# Designing a nanobody against a phasin domain

The target is a phasin domain-containing protein from Cyanophyceae: MEENSMPHEVAKERTQLAMEHARLAERHGMQLVERGKTLQQSASSQAAGQFIERQGELVQQHAKNAFELAKTAFESSGEAANQAYEASVEEHSKATEEYTKAIREFAELAQDHIEQSQARIKEVK

The starting binder is a nanobody: EVQLQESGGGLVQAGGSLRLSCAASGRTSSIVLMGWFRQAPGKEREFVAEIIVEFGFTYYADSVKGRFTISRDNAKNTVYLQMNSLKPEDTAVYYCAALGLGELVEFYWGQGTQVTVSS

Structure prediction before any mutation:
């Protein structure tokens, strides 16, 4: 018996894990949208808030796509399962890229606050 | 409150290697990014490397790409900076940083560790 004579089908455990990761990514997208809306309540962070909200929506969209593709892979067999799984991984990757852009925007906001606080302390002295 | 503790700095000859560590403690569940910054005498603090906690994406300053590698041990809330092919211009105080998305968006900073690269 030759185990390598047939194409390797993606394991059900992998497709279940992909569904779980996609749901977590969707929750992260929801949190980004909420924080982006909160930032828009202040003029000084309105543009960053709009950007973060937009990135959160993109994270949610790609995460939902990744979930449905992973579910399709779980419910399929053979090459159809493999193709759906690979497409799920690609959509999840897109979600993580958009999330990263949002996190870097938060980092820029936090750095600006540090610089302003340090300038205030020096002026008070 | 998040506390960051750096270790691993020191004196090394050019071409050598060092590995910095930074352990995070306290309310670490809100941390979304960890990274390293450095400040040479008379210069502004500059970005070196960062890692996105949830997804593990890494980003590097152009000056260290290919020589430095950031990594994370999720179980220990610890990040590492492997610094290879060190140059005298890498001499600086290296600060660990963490970005928290708690009630406020805040950076937390370590106390810094000195890296000195001699010719």
């Amino acid at each position: 018996m030759e185990e390598n004579s047939m194409p390797h089908e993606v394991a059900k455990e992998r497709t279940q894990l992909a569904m779980e990761h996609a749901r977590l990514a969707e929750r992260h997208g929801m949190q980004l949208v909420e924080r982006g809306k909160t930032l828009q309540q202040s003029a000084s962070s309105q543009a960053a808030g709009q950007f973060i909200e937009r990135q959160g929506e993109l994270v949610q969209q790609h995460a939902k796509n990744a979930f449905e593709l992973a579910k399709t892979a779980f419910e399929s067999s053979g090459e159809a399962a493999n193709q759906a799984y690979e497409a799920s991984v690609e959509e999840h990757s897109k979600a993580t890229e958009e999330y990263t852009k949002a996190i870097r925007e938060f980092a820029e906001l936090a750095q600006d606050h540090i610089e302003q606080s340090q300038a205030r302390i020096k002026e008070v002295k | 409150e998040v506390q960051l503790q750096e270790s691993g700095g020191g004196l090394v000859q050019a071409g050598g290697s060092l590995r910095l560590s930074c352990a995070a403690s306290g309310r670490t569940s809100s941390i979304v990014l960890m990274g390293w910054f450095r400040q040479a005498p008379g210069k502004e603090r500059e970005f070196v490397a960062e890692i996105i906690v949830e997804f593990g994406f890494t980003y590097y300053a152009d000056s260290v790409k290919g020589r430095f590698t950031i990594s994370r041990d999720n179980a220990k809330n610890t990040v590492y900076l492997q610094m290879n092919s060190l140059k005298p211009e890498d001499t600086a105080v290296y600060y660990c940083a963490a970005l928290g998305l708690g009630e406020l968006v805040e950076f937390y900073w370590g106390q810094g560790t000195q890296v000195t690269v001699s010719s």

The site is mostly helical. The binder's CDR2 loop covers target His28, His92, Thr96, Tyr99 and Thr100 and forms a salt bridge with target Arg104. CDR1 rests on target Ile103, while CDR3 meets target Arg35 and the stretch from Phe106 to Ile114. Numbering runs sequentially along each chain, without an antibody scheme.

All structures and binding effects here are model predictions, so experiments could tell a different story.

1. If you change Val32 to Ile, Leu33 to Phe and Gly102 to Asp in this binder, predicted binding drops sharply. In the starting design, both CDR1 residues touch target Ile103, and the backbone of Gly102 in CDR3 hydrogen-bonds to target Arg35. The variant has no reliable bound arrangement. Crowding around Ile103 is plausible, but this design cannot separate the replacements.

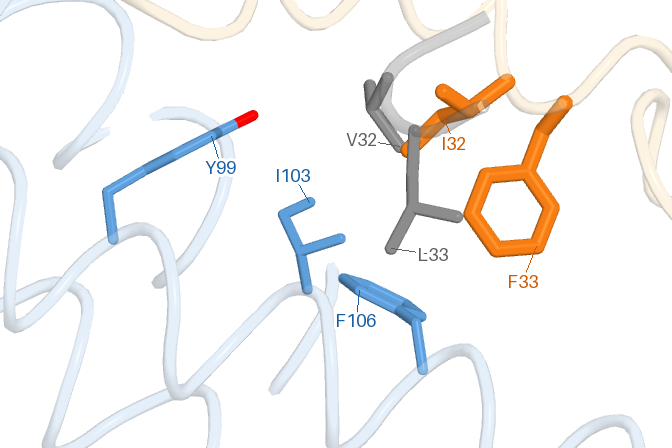
Val32 to Ile and Leu33 to Phe near target Tyr99, Ile103 and Phe106, with old side chains gray, new ones orange and target residues blue. The close-ups each come from a single predicted structure, whose polar contacts are dashed; the discussion ignores those that don't recur across predictions.

2. Let's talk about Leu99 to Met, Leu101 to His and Gly102 to Pro, all in CDR3. Together they badly hurt predicted binding. Both leucines lie against target Phe106, and the backbone at binder positions 101 and 102 hydrogen-bonds to target Arg35. The variant cannot be placed confidently, perhaps because histidine is more polar and proline restricts the loop.

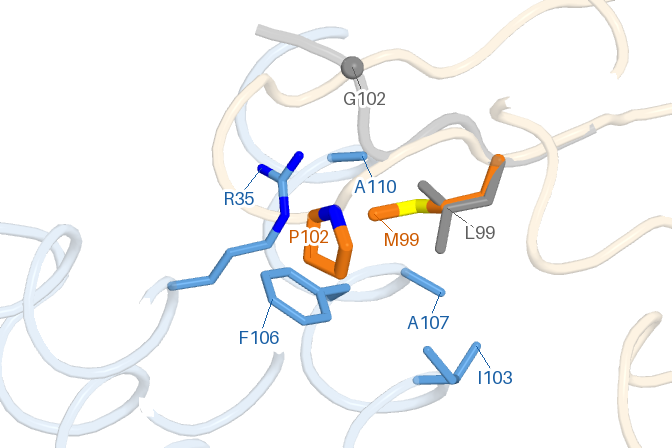
Leu99 to Met and Gly102 to Pro, overlaid on the earlier pose, near target Arg35 and Phe106.

3. Relative to the running best, Glu103 to Pro seems to disfavor complex formation in the model. This CDR3 glutamate has no steady partner on the target and the variant's placement is uncertain, so contacts don't explain the loss. Proline may distort the neighboring backbone.

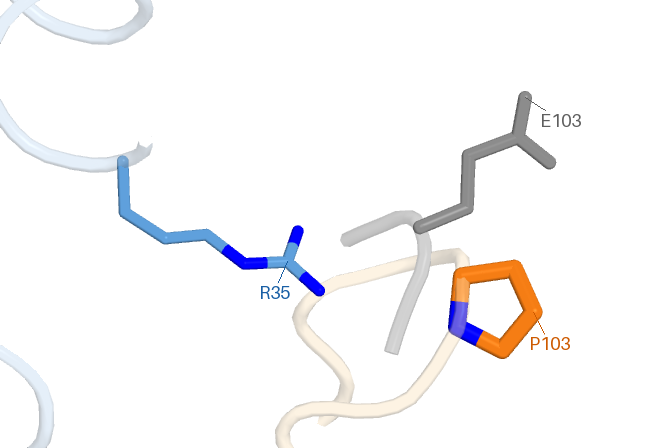
Glu103 to Pro, shown with target Arg35.

4. Leu101 to Val is worth a look, because it impairs predicted binding. This CDR3 leucine touches target Arg35 and Phe106, and no dependable pose emerges with valine. Valine is also hydrophobic, but it is shorter and may not span the gap.

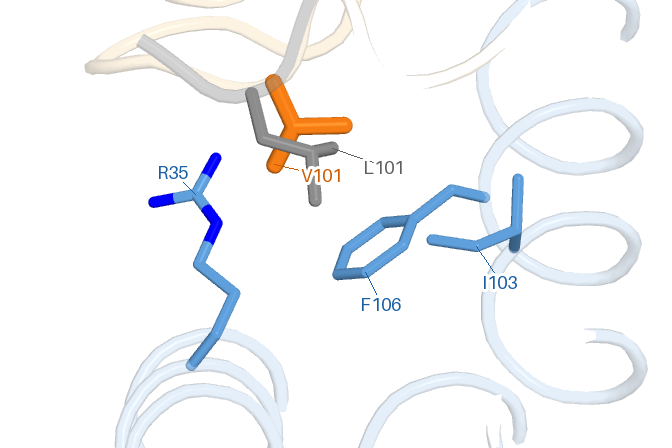
Leu101 to Val near target Arg35, Ile103 and Phe106.

5. Ile52 to Pro makes predicted binding much weaker. The CDR2 isoleucine nestles against target Tyr99, Thr100 and Ile103. With proline there is no convincing complex, possibly because the replacement both shrinks the hydrophobic surface and disturbs the strand leading into the loop.

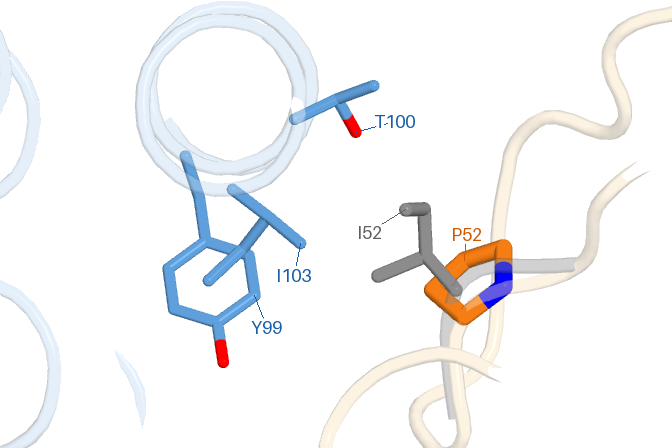
Ile52 to Pro, overlaid on the earlier pose, near target Tyr99, Thr100 and Ile103.

6. If you change Phe55 to Leu, modelled binding goes down. This CDR2 ring lies against target His92, Thr96 and Tyr99, whereas leucine leaves the docking uncertain. A patch lined with rings probably suits a broad, flat aromatic better than a branched side chain.

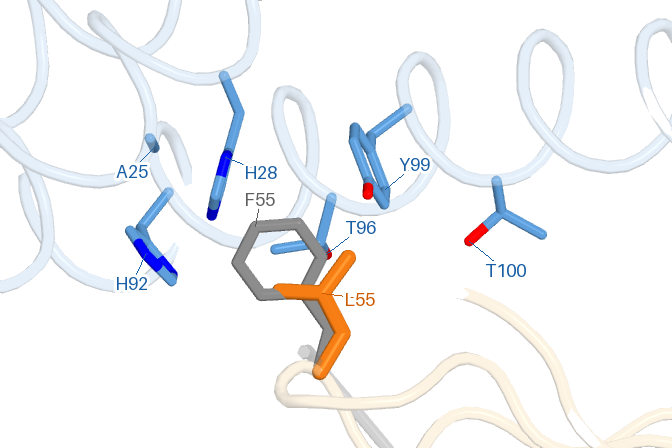
Phe55 to Leu, overlaid on the earlier pose, near target His92, Thr96 and Tyr99.

7. Let's talk about Val105 to Thr. It hurts predicted binding. The CDR3 valine touches target Phe106, and the threonine design has no trustworthy pose. The side chains are nearly the same shape, so the likely cost is a hydroxyl where a methyl suited the nonpolar ring.

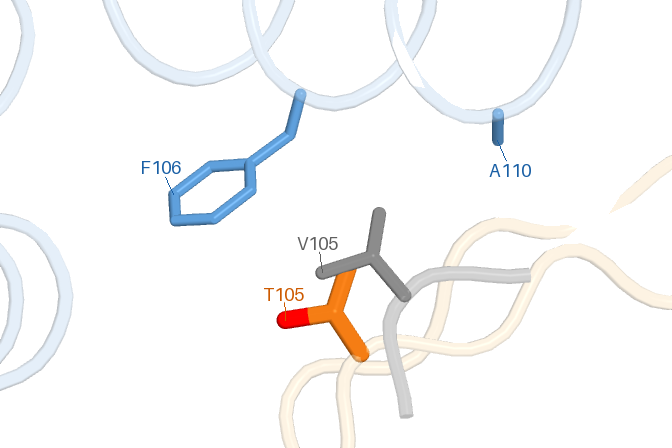
Val105 to Thr near target Phe106 and Ala110.

8. Relative to the running best, Val32 to Ile seems to strongly disfavor the modelled complex. The CDR1 valine sits against target Ile103, and one extra carbon leaves the binder without a clear placement, suggesting a tight fit. This replacement could account for the loss in design 1, though its companions there may also do harm.

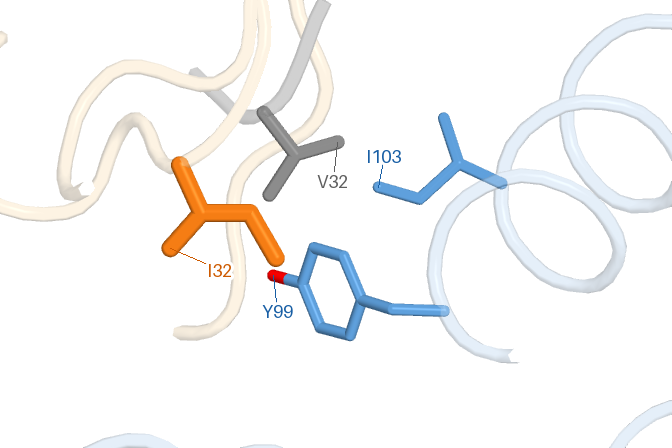
Val32 to Ile near target Tyr99 and Ile103.

9. The combination of Phe55 to Leu, Leu101 to Glu and Gly102 to Gln is worth a look, because it severely impairs predicted binding. It alters both the CDR2 contact with target Tyr99 and the CDR3 contacts with target Arg35 and Phe106, and no reliable pose remains. Leu55 is already unfavorable alone, and a charge beside Phe106 may add to the cost.

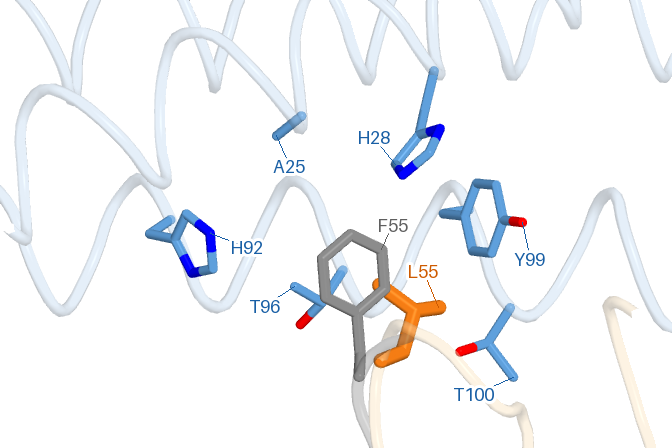
Phe55 to Leu, overlaid on the earlier pose, with target His28, His92 and Tyr99.

10. Changing Ser30 to Gly, Phe57 to Arg and Val105 to Ile makes predicted binding stronger. In CDR2, Phe57 simply rests on target Thr96, while arginine hydrogen-bonds to target Ser93 and Thr96. In CDR3, Ile105 keeps target Phe106 and also reaches Leu39. Position 30 in CDR1 has no steady contact either way. Elsewhere, binder Glu54 gains a hydrogen bond to target His28 and contact with Tyr99. Polar pairing and fuller hydrophobic packing may both help, but neither is isolated. This design becomes the running best.

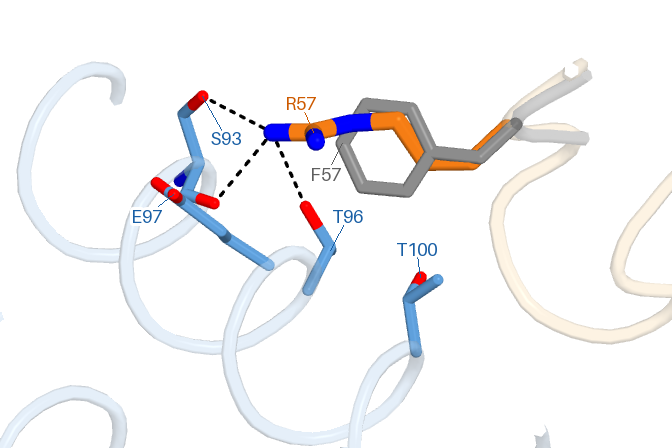
Phe57 to Arg near target Ser93, Thr96, Glu97 and Thr100.

11. If you change Ile52 to Leu, predicted binding stays about where it is. Leucine keeps target Tyr99 and Ile103 but loses Thr100, which now hydrogen-bonds to binder Tyr59. Binder Phe55 and Ile105 also pick up target His28 and Leu109, respectively. These shifts seem to balance out, and the running best keeps Ile52.

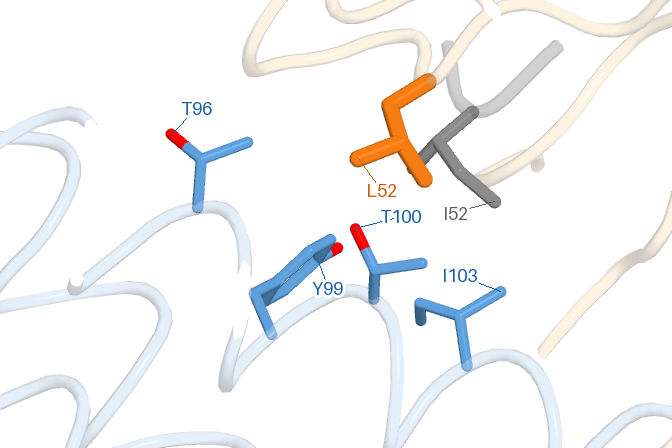
Ile52 to Leu near target Tyr99, Thr100 and Ile103.

12. Let's talk about Phe107 to Lys in CDR3. It helps predicted binding. Phenylalanine touches target Ala107 and Ala110. Lysine keeps Ala110, and its backbone hydrogen-bonds to the backbone of target Gln111 and His113. Binder Ile105 adds its own backbone bond to Gln111 and touches target Leu109, while binder Tyr108 meets His113. Since the new bonds are between main chains, the gain may owe more to losing a bulky ring than to adding charge. Lys107 is carried forward.

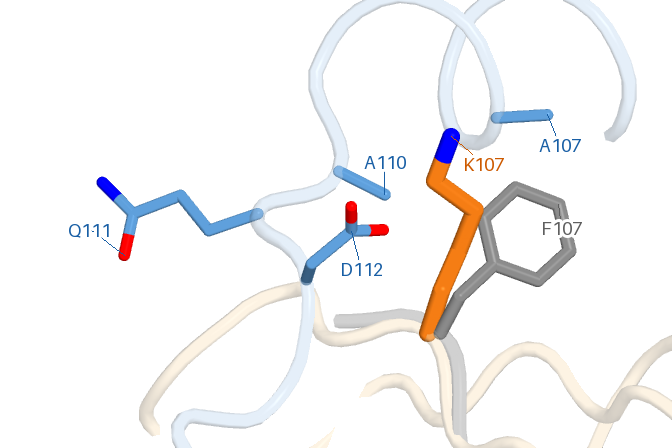
Phe107 to Lys, with the old binder overlaid on the new pose, near target Ala107, Ala110 and Gln111.

13. Relative to the running best, Arg57 to Pro seems to strongly disfavor the computed complex. By this stage the arginine just leans on target Thr96, and proline gives no well-defined pose. Losing that contact seems too little to explain the drop, so a distorted CDR2 backbone is plausible.

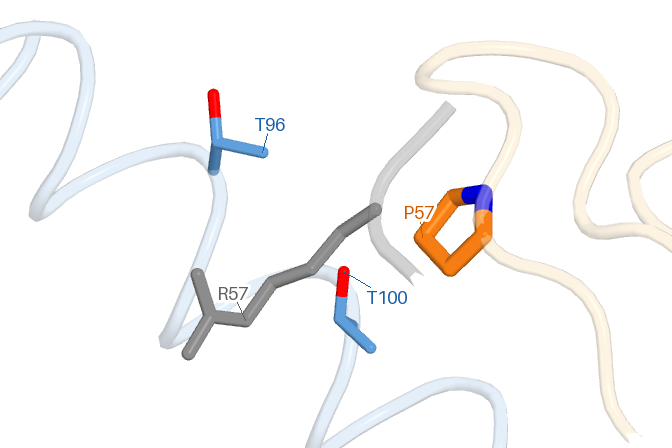
Arg57 to Pro near target Thr96 and Thr100.

14. The set of Glu50 to Asp, Leu101 to Pro and Glu103 to Arg is worth a look, because it greatly impairs predicted binding. In CDR2, Asp50 preserves the salt bridge to target Arg104. Position 103 trades a glancing contact with target Arg35 for a salt bridge to target Glu34, and binder Ile105 regains target Leu39. Pro101, however, loses target Phe106 and only grazes Arg35. That loss is the likeliest cause, given design 4, though it is not isolated here.

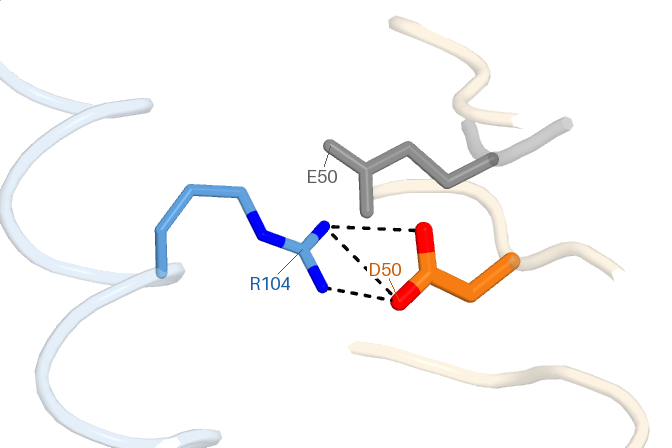
Glu50 to Asp beside target Arg104.

15. Glu54 to Asp makes predicted binding stronger. The CDR2 glutamate hydrogen-bonds to target His28 and touches both it and Tyr99, while aspartate only rests against His28. The contacts don't explain the gain, although a shorter side chain may give up less freedom on binding. Asp54 joins the running best.

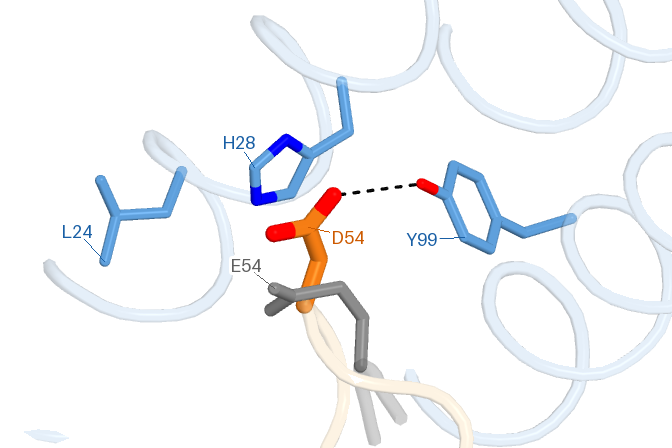
Glu54 to Asp near target Leu24, His28 and Tyr99.

16. If you change Leu33 to Met, Glu50 to Leu and Phe55 to Ile, predicted binding falls steeply. In the running best, Leu33 touches target Ile103, Glu50 pairs with target Arg104, and Phe55 sits among target Ala25, His28, His92, Thr96 and Tyr99. The variant's placement is unresolved. Removing the charge and the ring could each contribute.

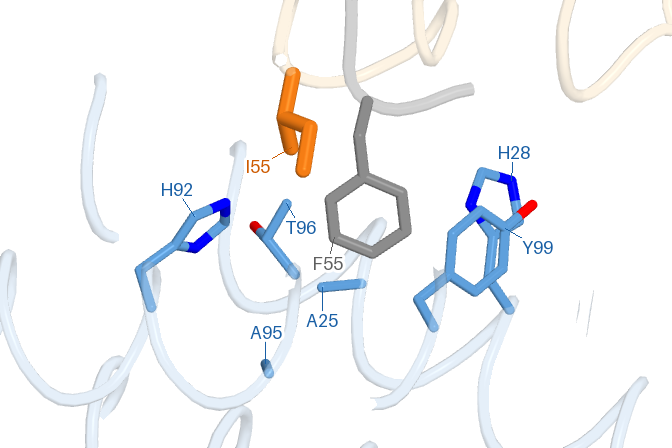
Phe55 to Ile near target Ala25, His28, His92 and Tyr99.

The overall best is design 15, predicted to bind far better than the start. It carries Ser30 to Gly, Glu54 to Asp, Phe57 to Arg, Val105 to Ile and Phe107 to Lys.

Its sequence is: EVQLQESGGGLVQAGGSLRLSCAASGRTSGIVLMGWFRQAPGKEREFVAEIIVDFGRTYYADSVKGRFTISRDNAKNTVYLQMNSLKPEDTAVYYCAALGLGELIEKYWGQGTQVTVSS

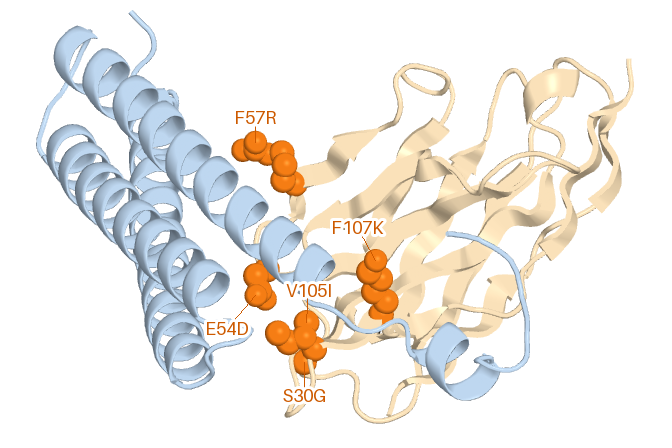
The final complex, with the target pale blue, the binder pale orange and side chains that differ from the start as orange spheres.

What does this target want? The predictions favor closely fitted hydrophobic residues on the binder: a small Val32 against target Ile103, isoleucine or leucine at 52 against Tyr99, an aromatic Phe55 among the target's rings, and Leu101 plus a nonpolar residue at 105 against Phe106. Binder Leu33, Leu99 and the acidic Glu50, paired with target Arg104, also hold their contacts, though none is tested alone.

Around that core, the predictions favor a short Asp54 by target His28, and Lys107 where CDR3 pairs with the target's backbone. Binder Gly30, Arg57 and Ile105 are supported only as a group. The predictions argue against extra bulk at binder position 32, losing the ring at 55, shortening 101, a hydroxyl at 105, and proline in CDR2 or CDR3, which fares worse in every design that introduces it.